The target is a putative helix-turn-helix transcriptional regulator from Bacilli, possibly a single domain of it. The binder is an antibody Fv.

Target sequence: MDNRIKVARIQVDLTQQQLAEKVDVTRQTISLIEKGKYNPSLKLCLNICHAVNKTLDELFWKERD

Starting antibody: VH: QVQLRESGPGLVKPSQTLSLTCTVSGDSISSNFVVWNWIRQRPGRGLEWIGYIDGAGGTEYNPSLRSRIAISLETAKNQLSLRLSSVSAADTAIYYCARAVVFPSREHFSQEIDFWGQGTLVTVSS VL: DIQMTQSPSSLSASVGDRVTITCRASHNIGNLLNWYQQKPGKAPKLLIYAASNLESGVPSRFSGSGSRTDFTLTISSLQPEDFAAYYCQQFLNLLVTFGQGTRLEIK

Predicted complex (target, then binder):
Amino acid sequence: MDNRIKVARIQVDLTQQQLAEKVDVTRQTISLIEKGKYNPSLKLCLNICHAVNKTLDELFWKERD
Amino acid sequence: QVQLRESGPGLVKPSQTLSLTCTVSGDSISSNFVVWNWIRQRPGRGLEWIGYIDGAGGTEYNPSLRSRIAISLETAKNQLSLRLSSVSAADTAIYYCARAVVFPSREHFSQEIDFWGQGTLVTVSS
Amino acid sequence: DIQMTQSPSSLSASVGDRVTITCRASHNIGNLLNWYQQKPGKAPKLLIYAASNLESGVPSRFSGSGSRTDFTLTISSLQPEDFAAYYCQQFLNLLVTFGQGTRLEIK
């Protein structure tokens, strides 16, 4: 899952550990999500958006077929 | 292409647990931007959403049924399951599994159910 | 909980008629509403997504409009294959509610 979470996290001055605590996952999970190696649940996607003050379409994108 | 097939017992006794399996072909149940729904339809009635599970195992349930629902993935078999506990005659229905694609859009995901199983009738009777 | 109320519950019409079915949400749902068609003995089929967008392969006589709480499905010229049940569906906050359905019957 392509995303812009790392950029958004840095813009609000959060570490991976701080973001992980805000959305109740491990730092390792945040690292894997940022690399596109872990598919987050839809609820986790929303929680990350709130934590970094971004919209879903700013962090994630999917083209309609 | 994408096909879903519900399976399970057609008859369940009151107070028991209804257990259904949905087998998916033509797509992975772990796919990004996809959720897997359970939806039912009582005889002569409208559609009632039961809940969904996403590819990461995250669930959301109909609040009116939440205490009785468990939806899970069996990734190795490309299957999802529904367990509905403490059934009564009111749970007699055709049960569907259905794929929905999700799109990120500003503050919300949009969600569109694009493939349905053919449905399986479950009767709750003594 | 967001409740969805469809109107009418049933409707008799003739081939060639213009048909309008409405759906009202108890809360503002923006455009987060889909319409489905269900023919007897079959699973439902997506017609309209995001209130007004026609699903691929759906005839252009179908259209959707509305936003916030009031939504409309229109069939501009009814065909024999359009006699079916129709359902609206909302999905705000990842929770799903269907309307109770509208049964469209041949007159």
């Amino acid at each position: 899952m392509d995303n812009r979470i790392k950029v958004a996290r840095i813009q609000v001055d959060l570490t991976q550990q701080q973001l992980a605590e805000k959305v109740d996952v491990t730092r390792q999970t945040i690292s894997l999500i940022e690399k596109g190696k872990y598919n987050p649940s839809l609820k986790l996607c929303l929680n990350i958006c709130h934590a970094v003050n971004k919209t879903l379409d700013e962090l994630f994108w999917k083209e309609r077929d | 292409q994408v096909q879903l097939r519900e399976s399970g017992p057609g008859l369940v006794k009151p107070s028991q647990t209804l257990s259904l399996t949905c087998t998916v072909s033509g797509d992975s149940i772990s796919s990004n931007f996809v959720v897997w729904n359970w939806i039912r339809q009582r005889p002569g009635r409208g559609l009632e959403w039961i809940g969904y599970i996403d590819g990461a195992g995250g669930t959301e349930y109909n609040p009116s049924l939440r205490s009785r629902i468990a939806i899970s993935l069996e990734t190795a078999k490309n299957q999802l399951s529904l367990r509905l506990s403490s059934v009564s005659a009111a749970d007699t229905a055709i049960y569907y599994c259905a794929r929905a694609v999700v799109f990120p859009s500003r503050e919300h995901f949009s969600q569109e159910i694009d493939f349905w199983g053919q449905g399986t009738l479950v009767t709750v009777s003594s | 909980d967001i409740q969805m109320t469809q109107s009418p519950s049933s409707l008799s019409a003739s081939v060639g008629d213009r048909v309008t079915i409405t759906c009202r949400a108890s809360h503002n749902i923006g455009n987060l509403l889909n319409w489905y068609q269900q023919k007897p003995g079959k699973a439902p089929k997506l017609l309209i997504y995001a209130a007004s967008n026609l699903e691929s392969g759906v005839p252009s006589r179908f259209s959707g409009s509305g936003s916030r709480t009031d939504f409309t499905l229109t069939i501009s010229s009814l065909q024999p294959e359009d006699f079916a049940a129709y359902y609206c569906q909302q999905f705000l906050n990842l929770l799903v509610t269907f309307g109770q359905g509208t049964r469209l019957e041949i007159k």

The site combines helical residues (Leu42, Lys43, Cys45, Leu46, Leu56, Asp57) with loop residues (Met1, Asn39, Pro40, Ser41, Thr55, Phe60, Lys62, Glu63, Arg64). Heavy- and light-chain residues carry H: and L:, target residues have no prefix, and numbering is sequential along each chain.

All structures and outcomes here come from computation, not from experiment. Each variant is made from, and compared with, the parent sequence, meaning the best design so far.

Q: H:Phe33 rests against Met1, Phe60 and Lys62, and H:Phe103 against Lys62 and Arg64. Is the H:F33I/H:F103M variant predicted to bind more strongly?

A: No, it appears to bind far more weakly. The variant cannot be placed reliably on the target. Flat aromatic faces may matter here, but the paired replacements cannot be judged separately.

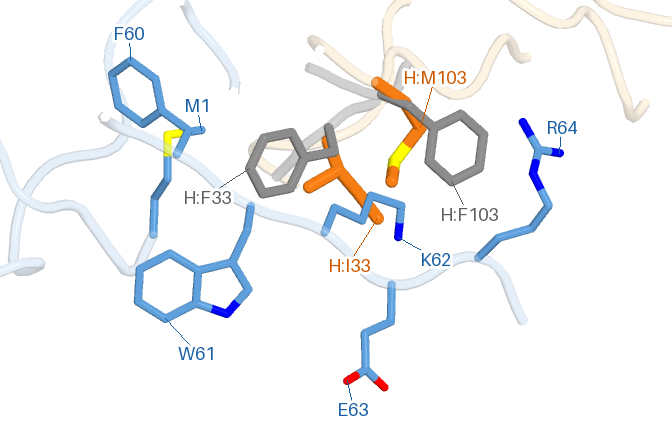
H:F33I/H:F103M overlaid on the parent's pose near Met1, Phe60, Lys62 and Arg64, with old side chains gray, new ones orange and target residues blue. Here and below, any dashes link polar atoms that lie close in one sampled model; the text goes by what most predictions agree on, which may be fewer bonds.

Q: H:Glu112 forms a salt bridge with Arg64. Would H:E112R be an upgrade for binding?

A: No, a large predicted downgrade. The arginine finds no lasting contact, and Arg64 also parts from H:Phe103 and L:Tyr49. Repulsion between like charges probably adds to the cost of the lost bridge.

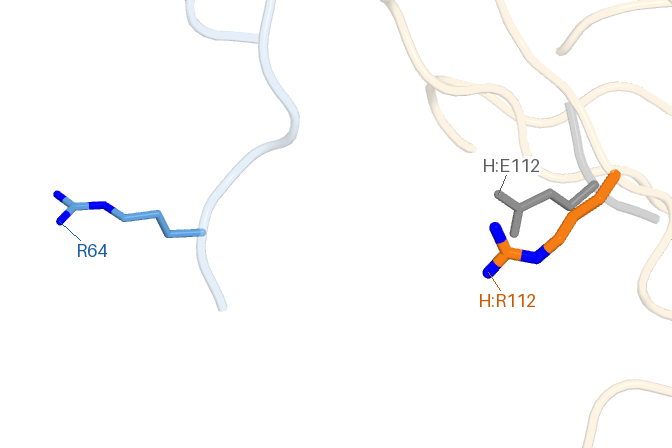
H:E112R with Arg64.

Q: H:Pro104 lies against Leu56 and Phe60. Does H:P104R bind more tightly or more loosely?

A: Much more loosely, by prediction. The arginine sits against the similarly charged Arg64, the pose shifts, and H:Asn32 loses Asn39. A long, charged side chain seems a poor substitute for a compact ring on this hydrophobic patch.

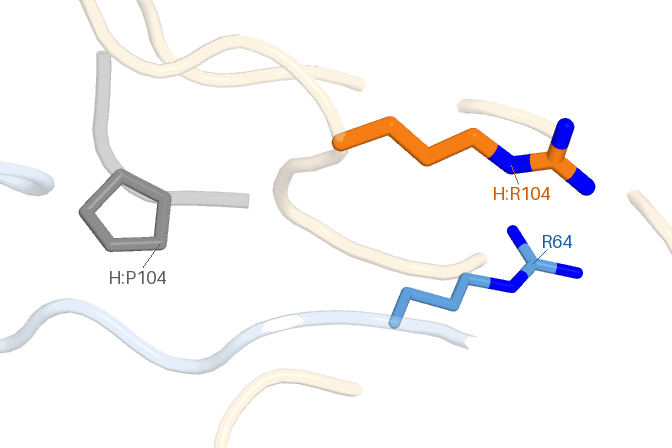
H:P104R with Arg64, the parent overlaid on the new pose.

Q: H:Phe109 nestles among Leu42, Cys45, Leu46 and Leu56. Does H:F109L leave binding unchanged?

A: No, predicted binding drops sharply. Leucine keeps Leu42 and Leu56 but misses Cys45 and Leu46. Though hydrophobic, it is probably too small to fill the space.

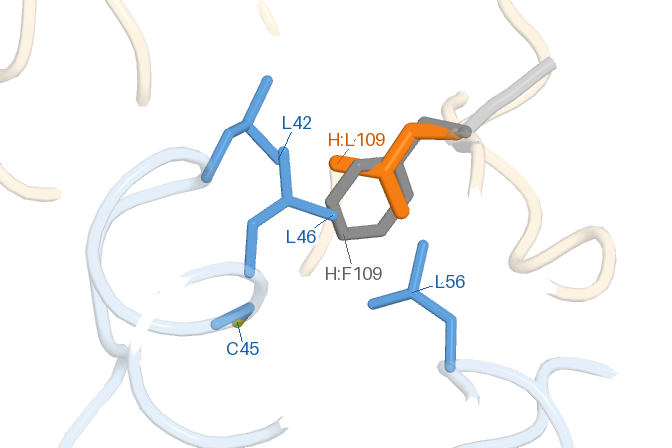
H:F109L with Leu42, Cys45, Leu46 and Leu56.

Q: H:Asn32 touches Met1 and hydrogen-bonds to Asn39. H:Asp54 touches Ser41 and Leu42, hydrogen-bonding to the latter's backbone. Is H:N32G/H:D54E predicted to bind more strongly?

A: Yes, it appears stronger and becomes the parent sequence. Glycine only grazes Met1 and Asn39, while glutamate keeps Ser41 and the backbone bond. L:Phe91 takes up contact with Leu42 as H:Val35 eases away. The antibody may settle better, but neither replacement can be credited alone.

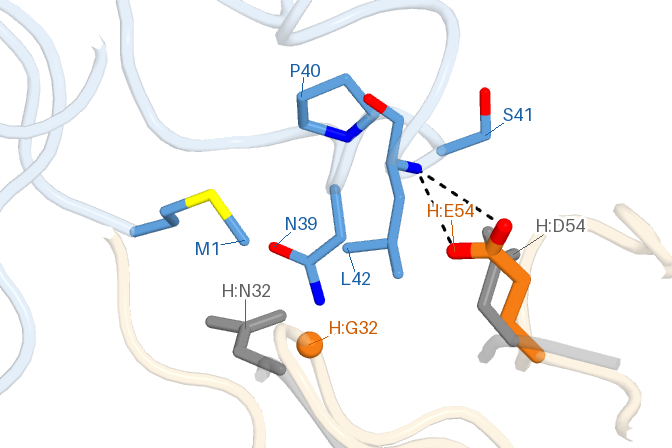
H:N32G/H:D54E with Met1, Asn39, Ser41 and Leu42.

Q: L:Leu94 covers Leu42, Lys43 and Leu46. Would L:L94G be an upgrade?

A: No, a predicted downgrade. Glycine makes no steady contact, H:Phe109 loses Leu46, and L:Phe91 loses Leu42. The leucine likely shields the hydrophobic patch and supports its neighbors.

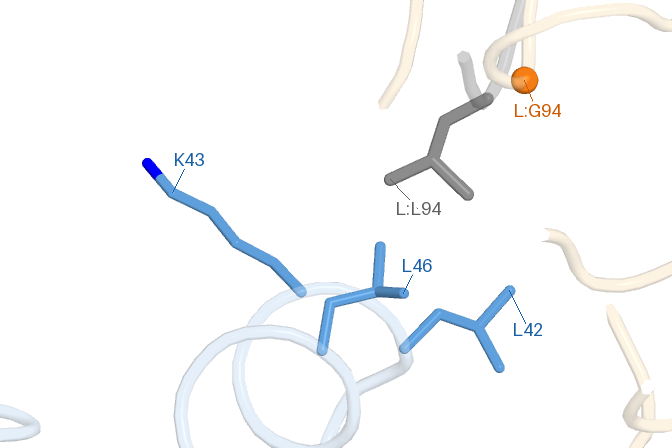
L:L94G with Leu42, Lys43 and Leu46.

Q: H:Val35 now just brushes Leu42. Does H:V35I bind more tightly or more loosely?

A: Neither; it is expected to bind about as well, and valine stays. Isoleucine also only skims Leu42, so its extra carbon apparently buys no useful packing.

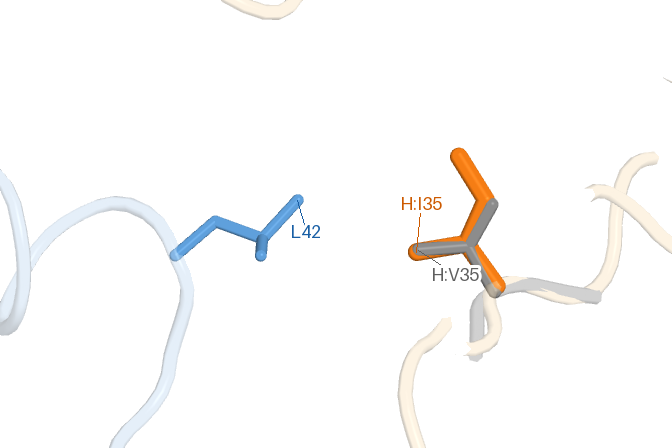
H:V35I with Leu42.

Q: H:Ser105 makes only glancing contact with Leu56. Does H:S105R leave binding unchanged?

A: No, predicted binding goes up, and the replacement is kept. Arginine itself hardly meets Leu56. Elsewhere, H:Pro104 reaches Lys62, while Arg64 gains a hydrogen bond from L:Tyr49 and a salt bridge with L:Glu55. The benefit is probably indirect, perhaps through the set of the CDR-H3 loop.

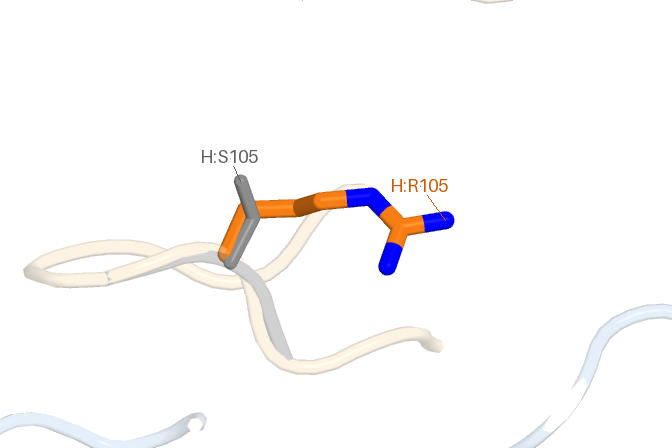
H:S105R, with no target residue near enough to draw.

Q: In this new parent, H:Phe109 still contacts Leu42, Cys45, Leu46 and Leu56. Is H:F109L predicted to bind more strongly here?

A: No, it appears far weaker. Leucine reaches Leu46 this time but still misses Cys45, and L:Phe91 leaves Leu42. Again, the ring seems to fill the space better.

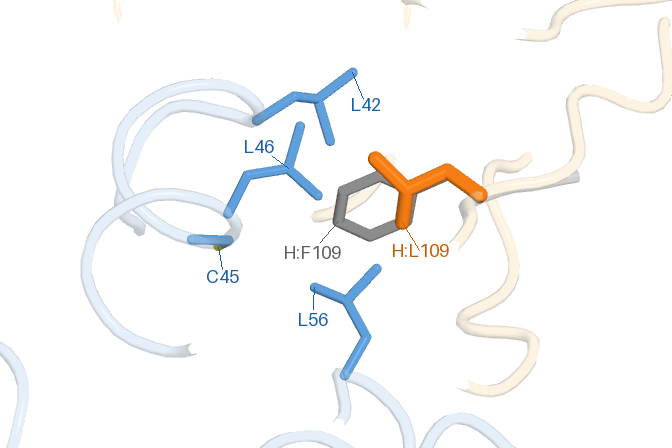
H:F109L with Leu42, Cys45, Leu46 and Leu56.

Q: H:Gly32 sits at the fringe of Met1 and Asn39. Would H:G32S be an upgrade?

A: No, more of a wash in the prediction, so glycine stays. Serine meets Asn39, but H:Phe33 loses Cys45 and H:Ala56 loses Ser41. These changes may cancel out.

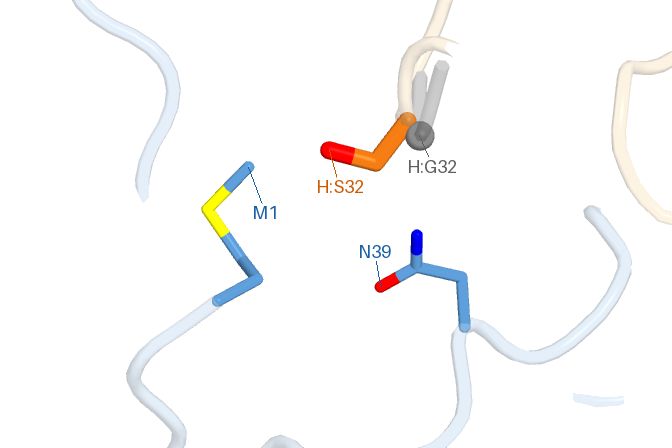
H:G32S with Met1 and Asn39.

Q: At that same glycine beside Met1 and Asn39, does H:G32K bind more tightly or more loosely?

A: More loosely, as modelled. Lysine touches Asn39 and forms a salt bridge with Asp2, but H:Glu60 loses its bridge to Lys43 and H:Phe33 loses Cys45. Accommodating a long side chain at this edge may disturb more valuable contacts.

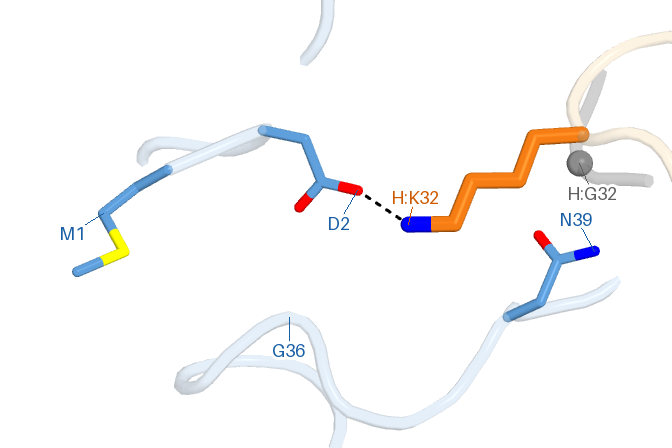
H:G32K with Met1, Asp2 and Asn39.

Q: The framework residue L:Tyr49 leans on Arg64 and hydrogen-bonds to it. Does L:Y49E leave binding unchanged?

A: Yes, predicted binding is about the same, and tyrosine stays. Glutamate forms a salt bridge with Arg64, which plausibly makes up for the lost ring and hydrogen bond.

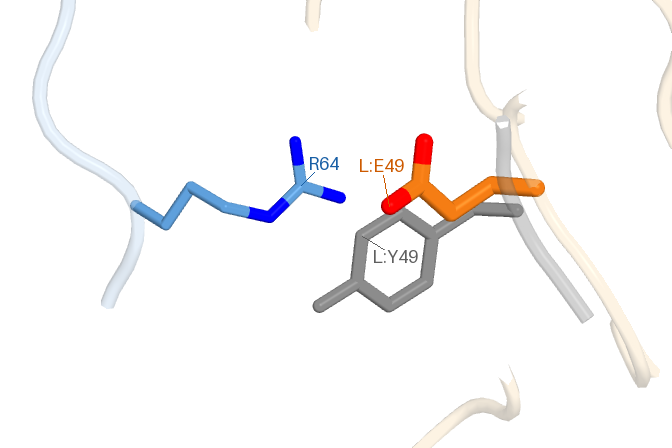
L:Y49E with Arg64.

Q: H:Ala100 has no steady contact with the target. Is H:A100G predicted to bind more strongly?

A: Yes, it appears stronger and joins the parent sequence. Glycine has no lasting contact either, so contacts do not explain the gain. Extra backbone freedom near the base of CDR-H3 is one possibility.

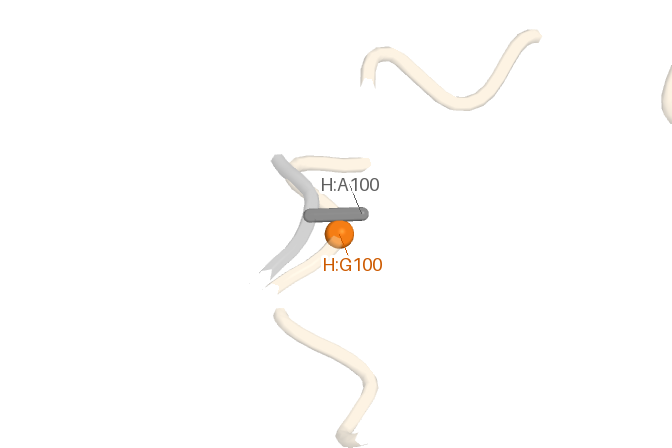
H:A100G, with no target residue near enough to draw.

Q: H:Pro104 rests on Leu56 and Phe60. Would H:P104Y be an upgrade?

A: No, a large predicted downgrade. Tyrosine keeps both partners, adds Trp61 and Lys62, and hydrogen-bonds to the backbone from Phe60 to Lys62. Yet H:Phe103 loses Lys62 and H:Phe109 loses Cys45. Together with the arginine result, this suggests that proline's compactness or rigidity outweighs extra contacts.

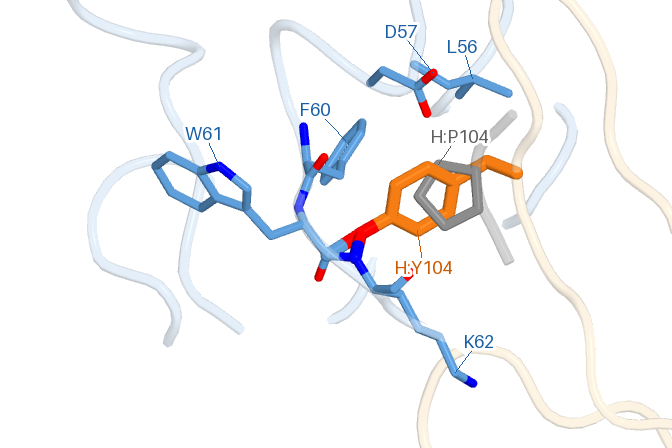
H:P104Y with Leu56, Phe60, Trp61 and Lys62.

Q: H:Glu112 lies against Arg64 and pairs with its charge. Does H:E112Y bind more tightly or more loosely?

A: More loosely, by prediction. Tyrosine fails to hold the target, and the L:Glu55 bridge to Arg64 disappears too. Since a neutral residue also falls short, the negative charge itself probably matters.

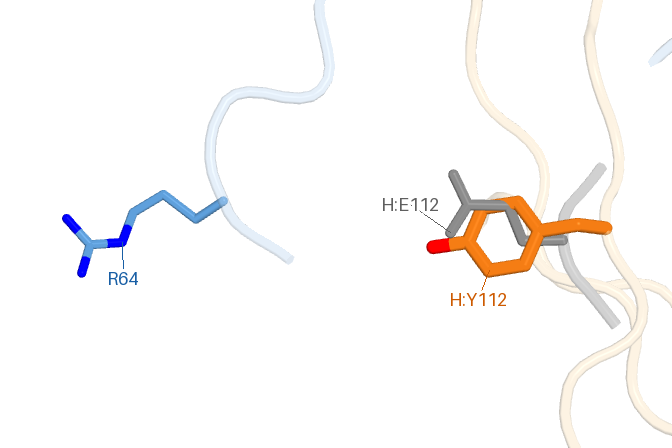
H:E112Y with Arg64.

Q: H:Glu54 touches Ser41 and hydrogen-bonds to the Leu42 backbone, while H:Arg106 bonds backbone to backbone with Leu56. Does H:E54D/H:R106G leave binding unchanged?

A: Yes, predicted binding is comparable, and neither replacement is kept. Aspartate makes the same contacts as glutamate. Glycine retains the Leu56 bond and adds hydrogen bonding to Asp57. Position 106 seems to work through its backbone, though opposing effects could be hidden in the pair.

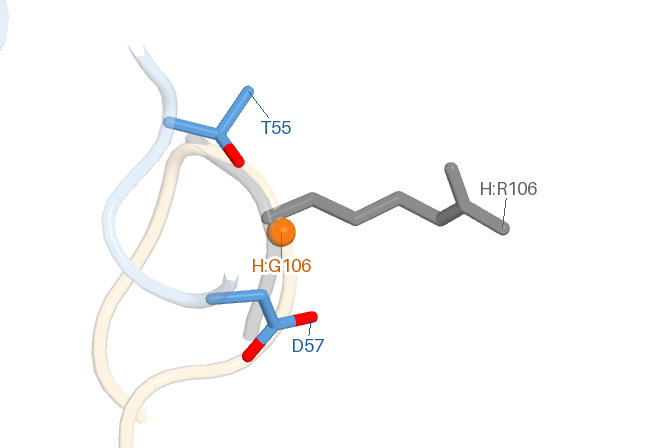
H:R106G with Thr55 and Asp57.

Q: H:Glu107 touches Thr55, and H:Phe109 sits among Leu42, Cys45, Leu46 and Leu56. Is H:E107R/H:F109L predicted to bind more strongly?

A: No, it appears weaker and is not kept. Arginine only brushes Leu46, Thr55 and Leu56, while leucine again misses Cys45. Earlier variants make H:F109L the likely cause, and the arginine's own effect remains unknown.

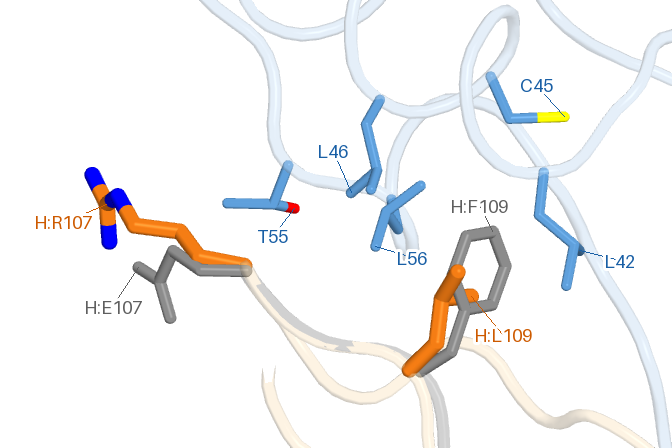
H:E107R/H:F109L with Leu42, Cys45, Leu46, Thr55 and Leu56.

The best design carries H:N32G/H:D54E/H:A100G/H:S105R. It is predicted to bind far better than the starting antibody, with a confidently modelled interface.

Final sequence: VH: QVQLRESGPGLVKPSQTLSLTCTVSGDSISSGFVVWNWIRQRPGRGLEWIGYIEGAGGTEYNPSLRSRIAISLETAKNQLSLRLSSVSAADTAIYYCARGVVFPRREHFSQEIDFWGQGTLVTVSS VL: DIQMTQSPSSLSASVGDRVTITCRASHNIGNLLNWYQQKPGKAPKLLIYAASNLESGVPSRFSGSGSRTDFTLTISSLQPEDFAAYYCQQFLNLLVTFGQGTRLEIK

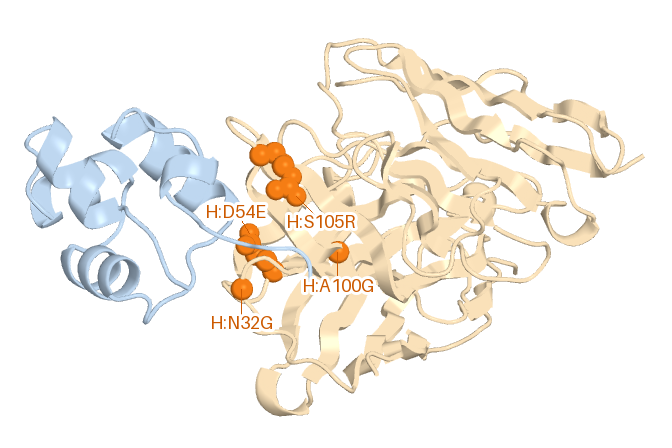
The final complex, with the target pale blue, the binder pale orange and side chains that differ from the start as orange spheres.

For this target, the predictions favor close hydrophobic cover of Leu42, Cys45, Leu46, Leu56 and Phe60, supplied by phenylalanine at H:109, proline at H:104 and leucine at L:94. They also favor keeping H:Phe33 and H:Phe103, although these were only tested together.

Arg64 is best met by an acid at H:112, supported by L:Glu55 and either tyrosine or glutamate at L:49. The best design also pairs H:Glu60 with Lys43, and uses an acid at H:54 and the backbone of H:106 to hydrogen-bond to the target's backbone. Glycine or serine suits H:32, while H:Gly100 and H:Arg105 seem to help indirectly.

The predictions disfavor shrinking H:109 or L:94, putting bulky residues at H:104, placing lysine at H:32, and removing or reversing the charge at H:112. A new salt bridge or hydrogen bond is no assurance of improvement when existing contacts are lost with it.